# Shaping a nanobody against a Chloroflexota nucleotidyltransferase

The surface under this nanobody belongs to a nucleotidyltransferase family protein from Chloroflexota and spans a helix face, a neighbouring strand and the loops around them. All structures and binding effects described here come from computational prediction, not laboratory experiments.

Target sequence: MAYNDIRAAQIEWSAESILDFLRQNRDTLRNMGVKKIGLFGSYVRGEQHSNSDIDLLFSMENMTFVRWMDVWNFLEDHFGSPVDLVPEQDLRIELRPLVLPEVRYVEGL

Starting nanobody: QVQLQESGGGLVQPGGSLRLSCAASGSVSSISFMGWYRQPPGKQREWVATIFKGGFTMYADSVKGRFAISRDNAKNTVYLQMNDLKPEDTAVYYCNAFLHRSESWGQGTQVTVSS

Structure prediction before any mutation:
């Protein structure tokens, strides 16, 4: 079956389907250097709109612009929606009390 | 669908400073991140700096400590403050914006560092 051919723009994402996708791709993410990744923002709260970004909080070893871009491109290609890929170290201090309690991380990375 | 307009290039002596500006118009809400690239004479275009939606920044090693990228969201404008300029900084500087699955580029602005 050619499920790889499912166009990302045809998928209506939810918190659970985003997390399931990330879980299914743990090996790929790990091979790109990702150490932690989790969902936050409107999707995790069930408040997303049709043009909401998928907000992901992540960490990776030896981060560079090229390596960040590799992860970002992978995610944008598969979700078919704009992705806001935020390194944990760069989460703004004023947002931490709002984001850290709600973030849902994928286990086993 | 996003248009970028650079300005601020020119001729400057070594050790001098310039500030480049990149004004974005059109579907600016669709921009994921913006940055600067440069193309030195006879060389390939190279990445210089990027500013992301959350405000964090990354720099090429060759410009760290000398260049600073910043953003004014009210004006939809990204700046590149270039200090302690050196002859090897001579290039055409391009503004770039990444959108979901696409890019937009400015026309470029010439920076010449010459004694």
């Amino acid at each position: 079956m050619a499920y790889n051919d499912i166009r990302a723009a045809q998928i209506e994402w939810s918190a659970e389907s985003i997390l399931d996708f990330l879980r299914q791709n743990r090996d790929t993410l790990r091979n790109m250097g990702v150490k932690k990744i989790g969902l936050f923002g409107s999707y995790v709260r069930g408040e997303q709109h049709s043009n909401s970004d998928i907000d992901l909080l992540f960490s990776m070893e030896n981060m560079t612009f090229v390596r960040w871009m590799d992860v970002w491109n992978f995610l944008e290609d598969h979700f078919g929606s704009p992705v806001d890929l935020v390194p944990e170290q760069d989460l703004r201090i004023e947002l931490r009390p709002l984001v850290l309690p709600e973030v849902r991380y994928v286990e086993g990375l | 669908q996003v248009q970028l307009q650079e300005s601020g290039g020119g001729l400057v002596q070594p050790g001098g400073s310039l500030r480049l500006s990149c004004a974005a118009s059109g579907s600016v809400s669709s921009i994921s991140f913006m940055g600067w690239y440069r193309q030195p004479p006879g060389k390939q275009r190279e990445w210089v700096a990027t500013i992301f939606k959350g405000g964090f920044t990354m720099y090429a090693d060759s410009v760290k400590g000398r260049f600073a990228i910043s953003r004014d969201n009210a004006k939809n404008t990204v700046y590149l403050q270039m200090n302690d300029l050196k002859p090897e900084d001579t290039a055409v500087y391009y503004c770039n914006a990444f959108l979901h699955r696409s890019e937009s580029w400015g026309q470029g602005t010439q920076v010449t560092v010459s004694s």

Residues are numbered sequentially along each chain, without an antibody numbering scheme. Every mutation is in the binder, and each variant is compared with the parent, the best design up to that point.

## 1. Positions 33, 58 and 98

If we change phenylalanine 33 to isoleucine, methionine 58 to asparagine and phenylalanine 98 to isoleucine, does the binder hold the target any differently?

Prediction: Yes, it loses much of its hold. In the parent, Phe33 in CDR1 covers the target's helical Phe65, Trp68, Met69 and Trp72. Met58 in CDR2 lies along target Met63, Thr64, Phe65 and Trp68, and Phe98 in CDR3 meets Met69 and Trp72. The variant cannot be placed reliably, perhaps because so much nonpolar surface disappears at once. We keep the parent.

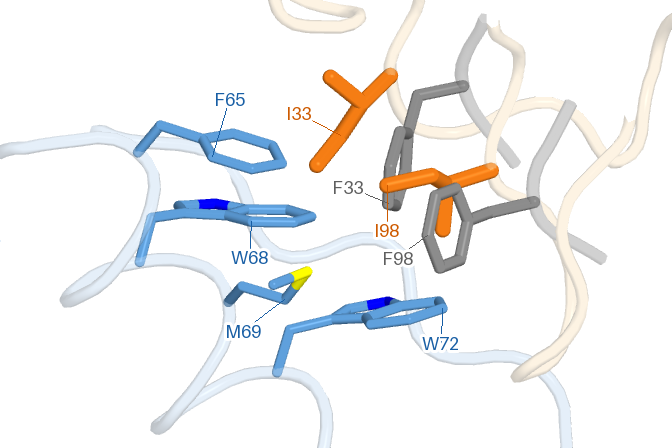
Phenylalanines 33 and 98 to isoleucine near target Phe65, Trp68, Met69 and Trp72, with old side chains gray, new ones orange and target residues blue. In every panel, a dashed line is a polar contact in that particular model; some don't hold up in repeat predictions, and the text doesn't count them.

## 2. Position 52

What affinity change should we expect from phenylalanine 52 to tyrosine?

Prediction: A decrease. This CDR2 ring leaves the target's Phe65 and Trp68 for Val86 and Pro87 on the strand. The added hydroxyl may be unwelcome in the original aromatic niche, and the parent stays.

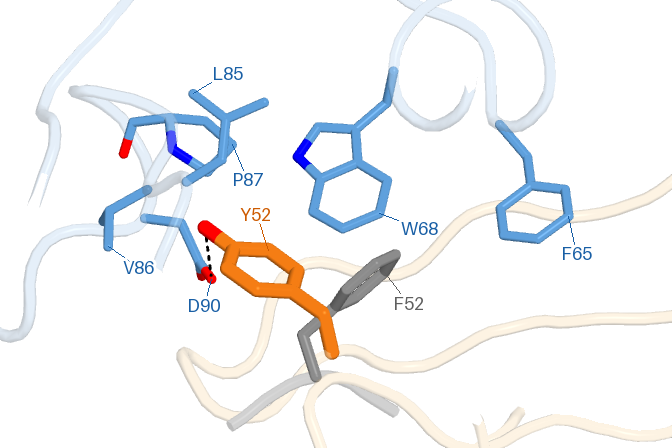
Phenylalanine 52 to tyrosine among target Phe65, Trp68, Val86 and Pro87.

## 3. Positions 52, 53 and 54

Do phenylalanine 52 to tyrosine, lysine 53 to histidine and glycine 54 to aspartate make the association less stable?

Prediction: Yes, far less stable, with no dependable binding geometry. The parent's Lys53 forms a salt bridge with the target's Asp53, and its Gly54 grazes target Arg92. Replacing a positive charge and adding a negative one near an acidic site probably compounds the tyrosine's cost. The parent stays.

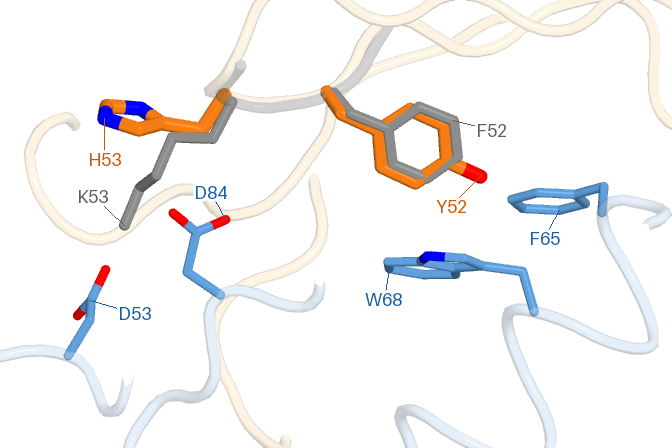
Phenylalanine 52 to tyrosine and lysine 53 to histidine, overlaid on the parent's pose near target Asp53, Phe65, Trp68 and Asp84.

## 4. Positions 99 and 100

Do leucine 99 to methionine and histidine 100 to asparagine impair binding?

Prediction: Yes, binding is impaired. In CDR3, His100 lies against the target's Glu76, Gly80, Ser81 and Pro82, hydrogen-bonding to Glu76 and the Gly80 backbone. Asparagine only brushes Glu76, which suggests it is too small for this spot. Met99 loses leucine's faint touch on target Trp72, and binder Met58 slips off target Met63 and Trp68. Neither mutation is kept.

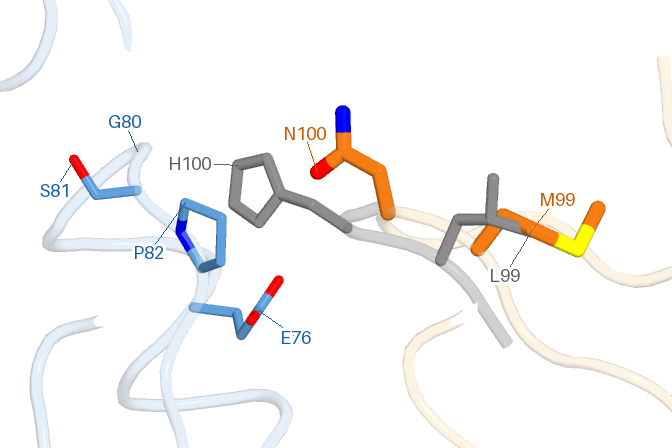
Histidine 100 to asparagine and leucine 99 to methionine near target Glu76, Gly80, Ser81 and Pro82.

## 5. Positions 53 and 100

With lysine 53 to arginine and histidine 100 to arginine, does the binder's grip change?

Prediction: Yes, it loosens. Arg53 only skims the target's Asp53, Pro82 and Asp84, without the old salt bridge. Arg100 forms a salt bridge with target Asp77 but abandons histidine's site, while binder Phe56 gains target Val86. The new contacts apparently do not repay the losses, so the parent stays.

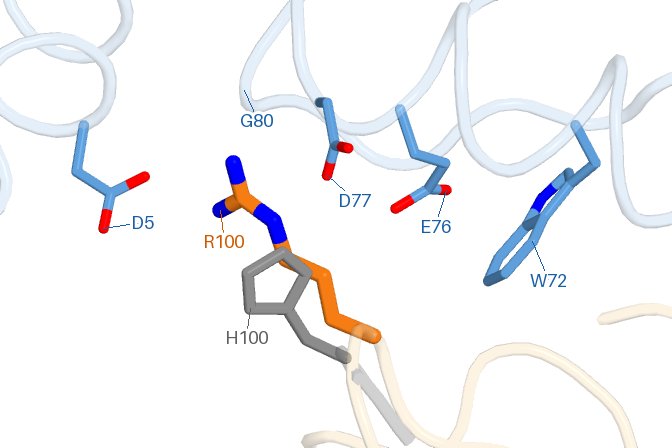
Histidine 100 to arginine, with the parent overlaid on the new pose, near target Glu76, Asp77 and Gly80.

## 6. Position 56

What is the expected effect on affinity of phenylalanine 56 to threonine?

Prediction: A large decrease. The CDR2 phenylalanine rests against the target's Pro87 and Asp90, whereas threonine reaches only Asp90. Proline stacks well against aromatic rings, and losing that pairing is a likely cause. Phe56 stays.

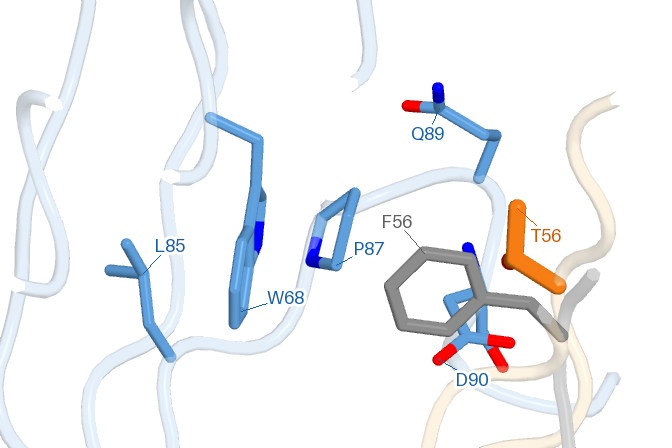
Phenylalanine 56 to threonine beside target Trp68, Pro87 and Asp90.

## 7. Positions 33 and 99

Is the complex less stable with phenylalanine 33 to serine and leucine 99 to phenylalanine?

Prediction: Yes, much less, and its arrangement becomes uncertain. Serine is too small and polar to cover the helix as Phe33 does, and a ring at 99, where leucine only grazes target Trp72, seems no substitute. We keep the parent.

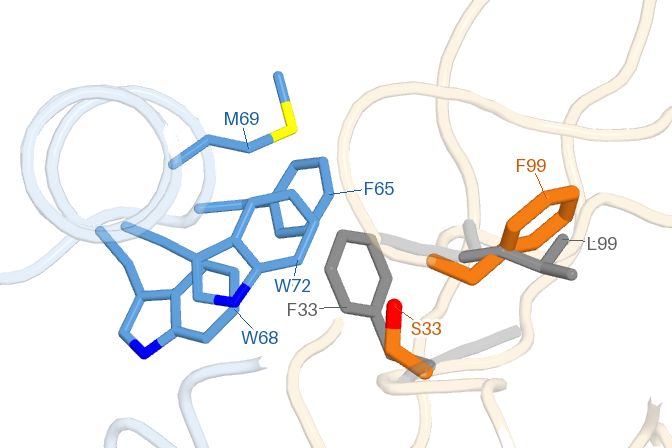
Phenylalanine 33 to serine and leucine 99 to phenylalanine near target Phe65, Trp68, Met69 and Trp72.

## 8. Positions 33 and 56

Is binding impaired by phenylalanine 33 to tyrosine and phenylalanine 56 to glycine?

Prediction: Yes, severely, and no trustworthy pose emerges. Tyrosine brings a hydroxyl to the target's nonpolar helix face, while glycine removes the ring from target Pro87. Since shrinking 56 is already costly alone, we cannot judge Tyr33 separately. The parent stays.

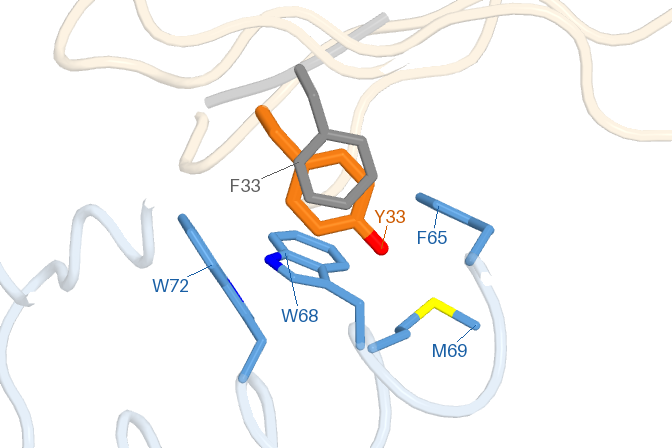
Phenylalanine 33 to tyrosine near target Phe65, Trp68, Met69 and Trp72.

## 9. Positions 56 and 100

If we swap in phenylalanine 56 to methionine and histidine 100 to asparagine, does the binder hold on differently?

Prediction: Yes, far more weakly, without a settled position. Flat rings are lost from both the target's Pro87 and its Gly80–Pro82 loop. Methionine is hydrophobic, but its flexible chain may be a poor stand-in for a ring. Both mutations are dropped.

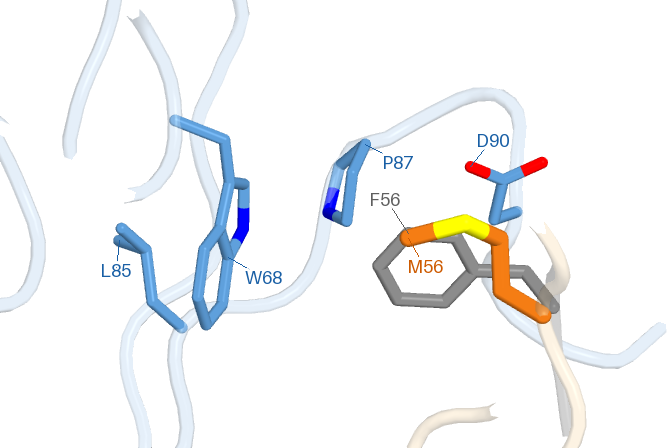
Phenylalanine 56 to methionine, overlaid on the parent's pose near target Trp68, Pro87 and Asp90.

## 10. Positions 52 and 101

What affinity change is expected from phenylalanine 52 to aspartate and arginine 101 to valine?

Prediction: A large decrease, with no reliable placement. Aspartate puts a charge where a ring meets target Phe65 and Trp68, and valine removes a CDR3 positive charge from the edge of target Glu76 and Asp77. Either could hurt, and the parent stays.

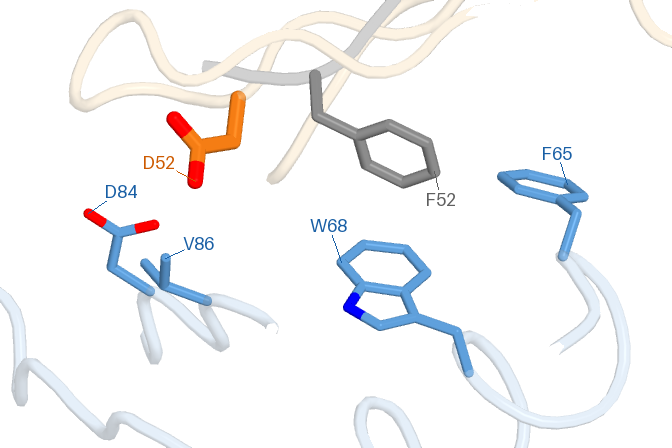
Phenylalanine 52 to aspartate near target Phe65, Trp68, Asp84 and Val86.

## 11. Position 98

Does phenylalanine 98 to arginine make the association less stable?

Prediction: No, it becomes more stable. Arginine gives up target Met69 but still lies against Trp72 and adds a hydrogen bond to Asn73, although binder Met58 loses target Trp68. A long side chain with a polar tip seems to suit this border between aromatic and polar surface. This variant becomes the parent.

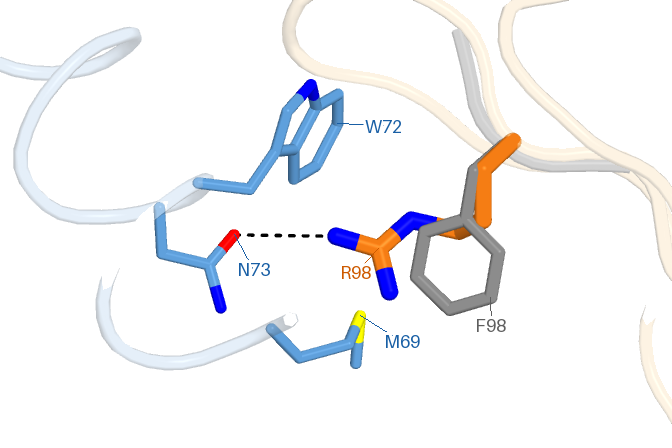
Phenylalanine 98 to arginine beside target Met69, Trp72 and Asn73.

## 12. Positions 29, 30 and 99

Do serine 29 to alanine, serine 30 to glycine and leucine 99 to arginine impair binding?

Prediction: No, binding is left about the same. The CDR1 positions have no lasting contact with the target before or after, and position 99 loses only its marginal touch on target Trp72. With nothing gained, we keep the parent.

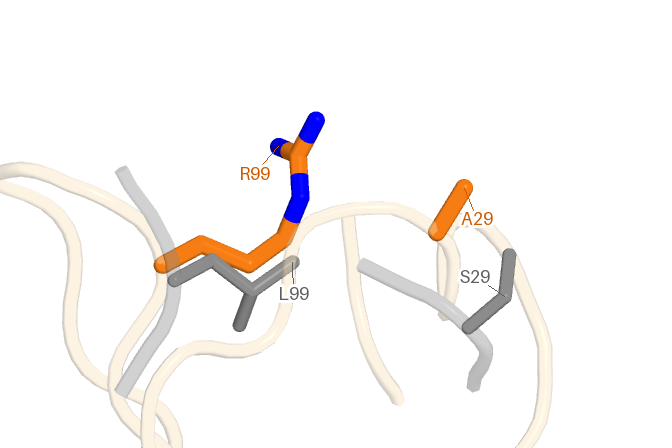
Leucine 99 to arginine and serine 29 to alanine, with no target residue near enough to draw.

## 13. Positions 52 and 98

Does the binder hold any differently with phenylalanine 52 to isoleucine and arginine 98 to glycine?

Prediction: Yes, its hold weakens greatly. Ile52 retains the target's Trp68 but loses Phe65, and Gly98 reaches neither Trp72 nor Asn73. Stripping contact from both ends of the helix face probably explains the drop. The parent stays.

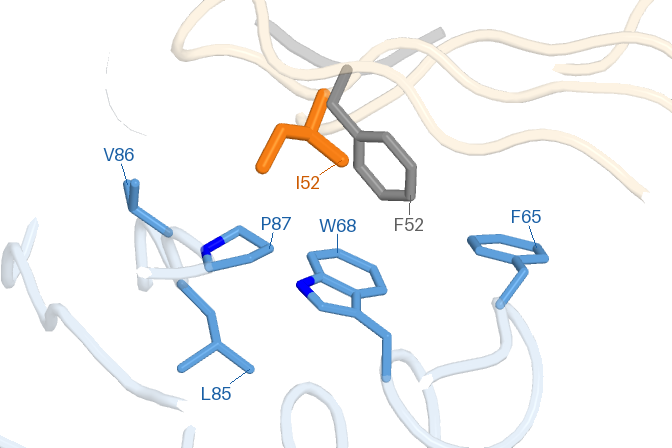
Phenylalanine 52 to isoleucine near target Phe65, Trp68 and Val86.

## 14. Positions 54 and 100

What should glycine 54 to leucine and histidine 100 to phenylalanine do to affinity?

Prediction: Increase it. Leu54 extends glycine's light touch on target Arg92 to Phe40, Asp84 and Val86. Phe100 covers the same Glu76, Gly80, Ser81 and Pro82 as histidine, without the hydrogen bonds, so shape may matter more there than polarity. The credit cannot be divided, and both mutations enter the parent.

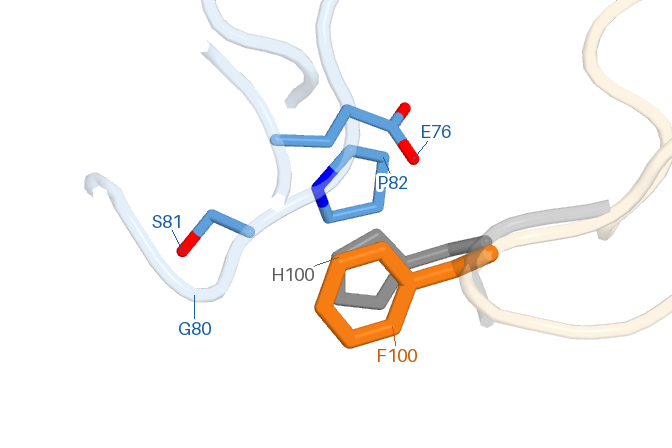
Histidine 100 to phenylalanine against target Glu76, Gly80, Ser81 and Pro82.

## 15. Positions 34 and 54

Do methionine 34 to valine and leucine 54 to alanine destabilize the association?

Prediction: No, they stabilize it. Position 34 in CDR1 stays clear of the target, and Ala54 keeps faint contact with target Asp84, Val86 and Arg92 while losing Phe40. The contacts do not explain the gain. This variant is the new parent.

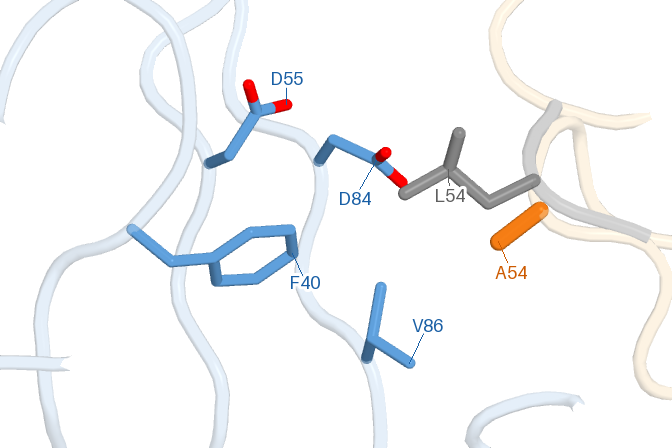
Leucine 54 to alanine near target Phe40, Asp84 and Val86.

## 16. Positions 29, 54 and 56

Is binding impaired by serine 29 to alanine, alanine 54 to leucine and phenylalanine 56 to tryptophan?

Prediction: No, it improves. Leu54 now sits firmly against the target's Phe40. Trp56 meets Trp68, Val86, Pro87 and Asp90, as Phe56 does in the current parent, but its broader ring may fill the space better. Ala29 remains out of contact. Elsewhere, binder Phe33 loses target Phe65, and binder Met58 trades target Trp68 for Thr64. The mutations pass together into the parent.

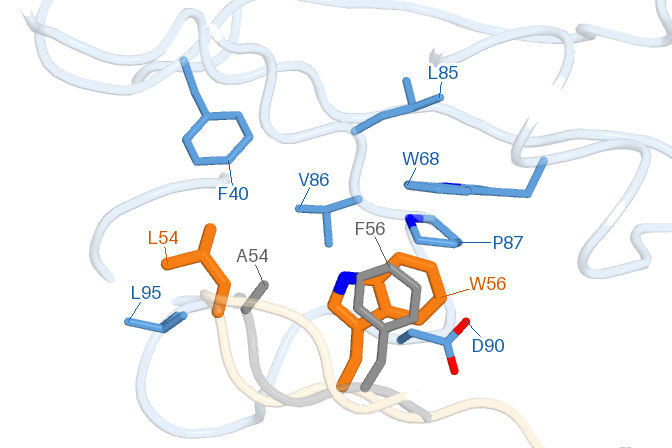
Phenylalanine 56 to tryptophan and alanine 54 to leucine among target Phe40, Trp68, Val86, Pro87 and Asp90.

## 17. Positions 54, 99 and 100

If we introduce leucine 54 to glycine, leucine 99 to isoleucine and phenylalanine 100 to tyrosine, does the hold change?

Prediction: Yes, much of it is lost. Gly54 gives up the target's Phe40 and merely grazes Arg92, while Ile99 loses a slight touch on Trp72. Tyr100 keeps the ring's contacts and adds a hydrogen bond to the target's Gly80 backbone. That makes the missing side chain at 54 a plausible but unproven cause. The parent stays.

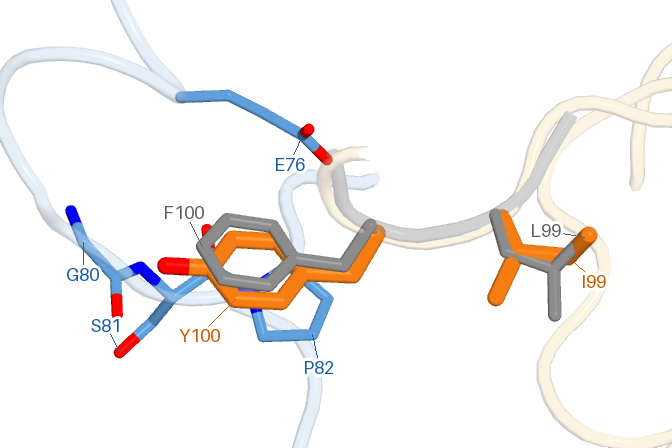
Phenylalanine 100 to tyrosine and leucine 99 to isoleucine near target Glu76, Gly80, Ser81 and Pro82.

## 18. Positions 56 and 100

What is the expected affinity change for tryptophan 56 to tyrosine and phenylalanine 100 to serine?

Prediction: A large decrease. Tyr56 keeps target Val86, Pro87 and Asp90 and hydrogen-bonds to the Leu85 backbone, but loses Trp68. Ser100 hydrogen-bonds to target Glu76 and leaves Gly80, Ser81 and Pro82 uncovered. Binder Ser32 and Phe33 pick up target Trp72 and Phe65, respectively, yet these gains apparently cannot replace the lost ring contacts. We keep the parent.

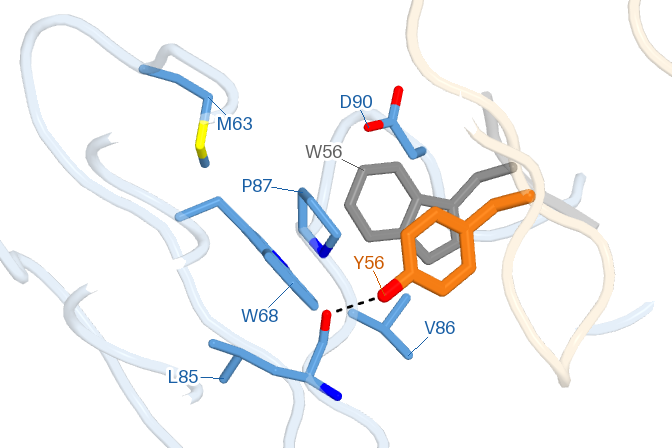
Tryptophan 56 to tyrosine near target Trp68, Leu85, Val86, Pro87 and Asp90.

## What does this target want from a binder?

Variant 16 is the best overall, predicted to bind far better than the starting nanobody and modelled with a confident interface. It differs from the start by Ala29, Val34, Leu54, Trp56, Arg98 and Phe100.

Final nanobody: QVQLQESGGGLVQPGGSLRLSCAASGSVASISFVGWYRQPPGKQREWVATIFKLGWTMYADSVKGRFAISRDNAKNTVYLQMNDLKPEDTAVYYCNARLFRSESWGQGTQVTVSS

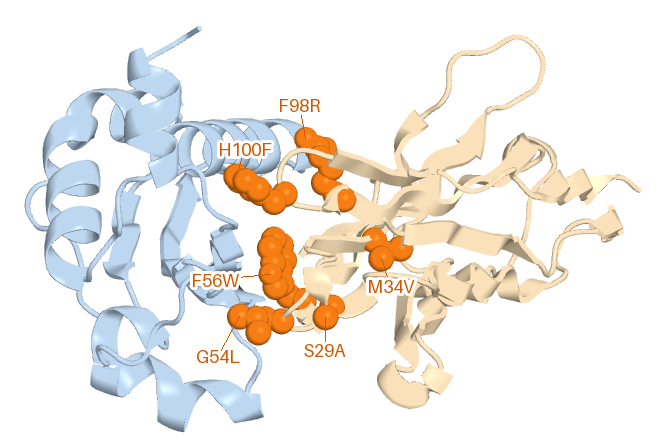
The final complex, with the target pale blue, the binder pale orange and side chains that differ from the start as orange spheres.

The predictions favor nonpolar cover for the target's helix face. Binder Phe33 lies over Trp68, Met69 and Trp72, and binder Phe52 over Phe65 and Trp68. Binder Met58, Thr50 and framework Trp47 also surround target Phe65, though the last two are never varied.

Around this core, they favor large rings at binder position 56, against target Pro87, and at 100, against the Gly80–Pro82 loop. A nonpolar side chain at 54 features in the best designs, with leucine reaching target Phe40. Positive residues suit the rim: binder Arg98 meets target Trp72 and Asn73, binder Lys53 pairs with target Asp53, and binder Arg101 hydrogen-bonds to the target's Asp77 backbone. Binder positions 29, 30 and 99 appear more forgiving.

The predictions argue most directly against tyrosine at 52 and threonine at 56. Combined mutations also caution against replacing Phe33 or Lys53, shrinking 98 or 100, and counting on a new hydrogen bond or salt bridge to make up for surface left uncovered.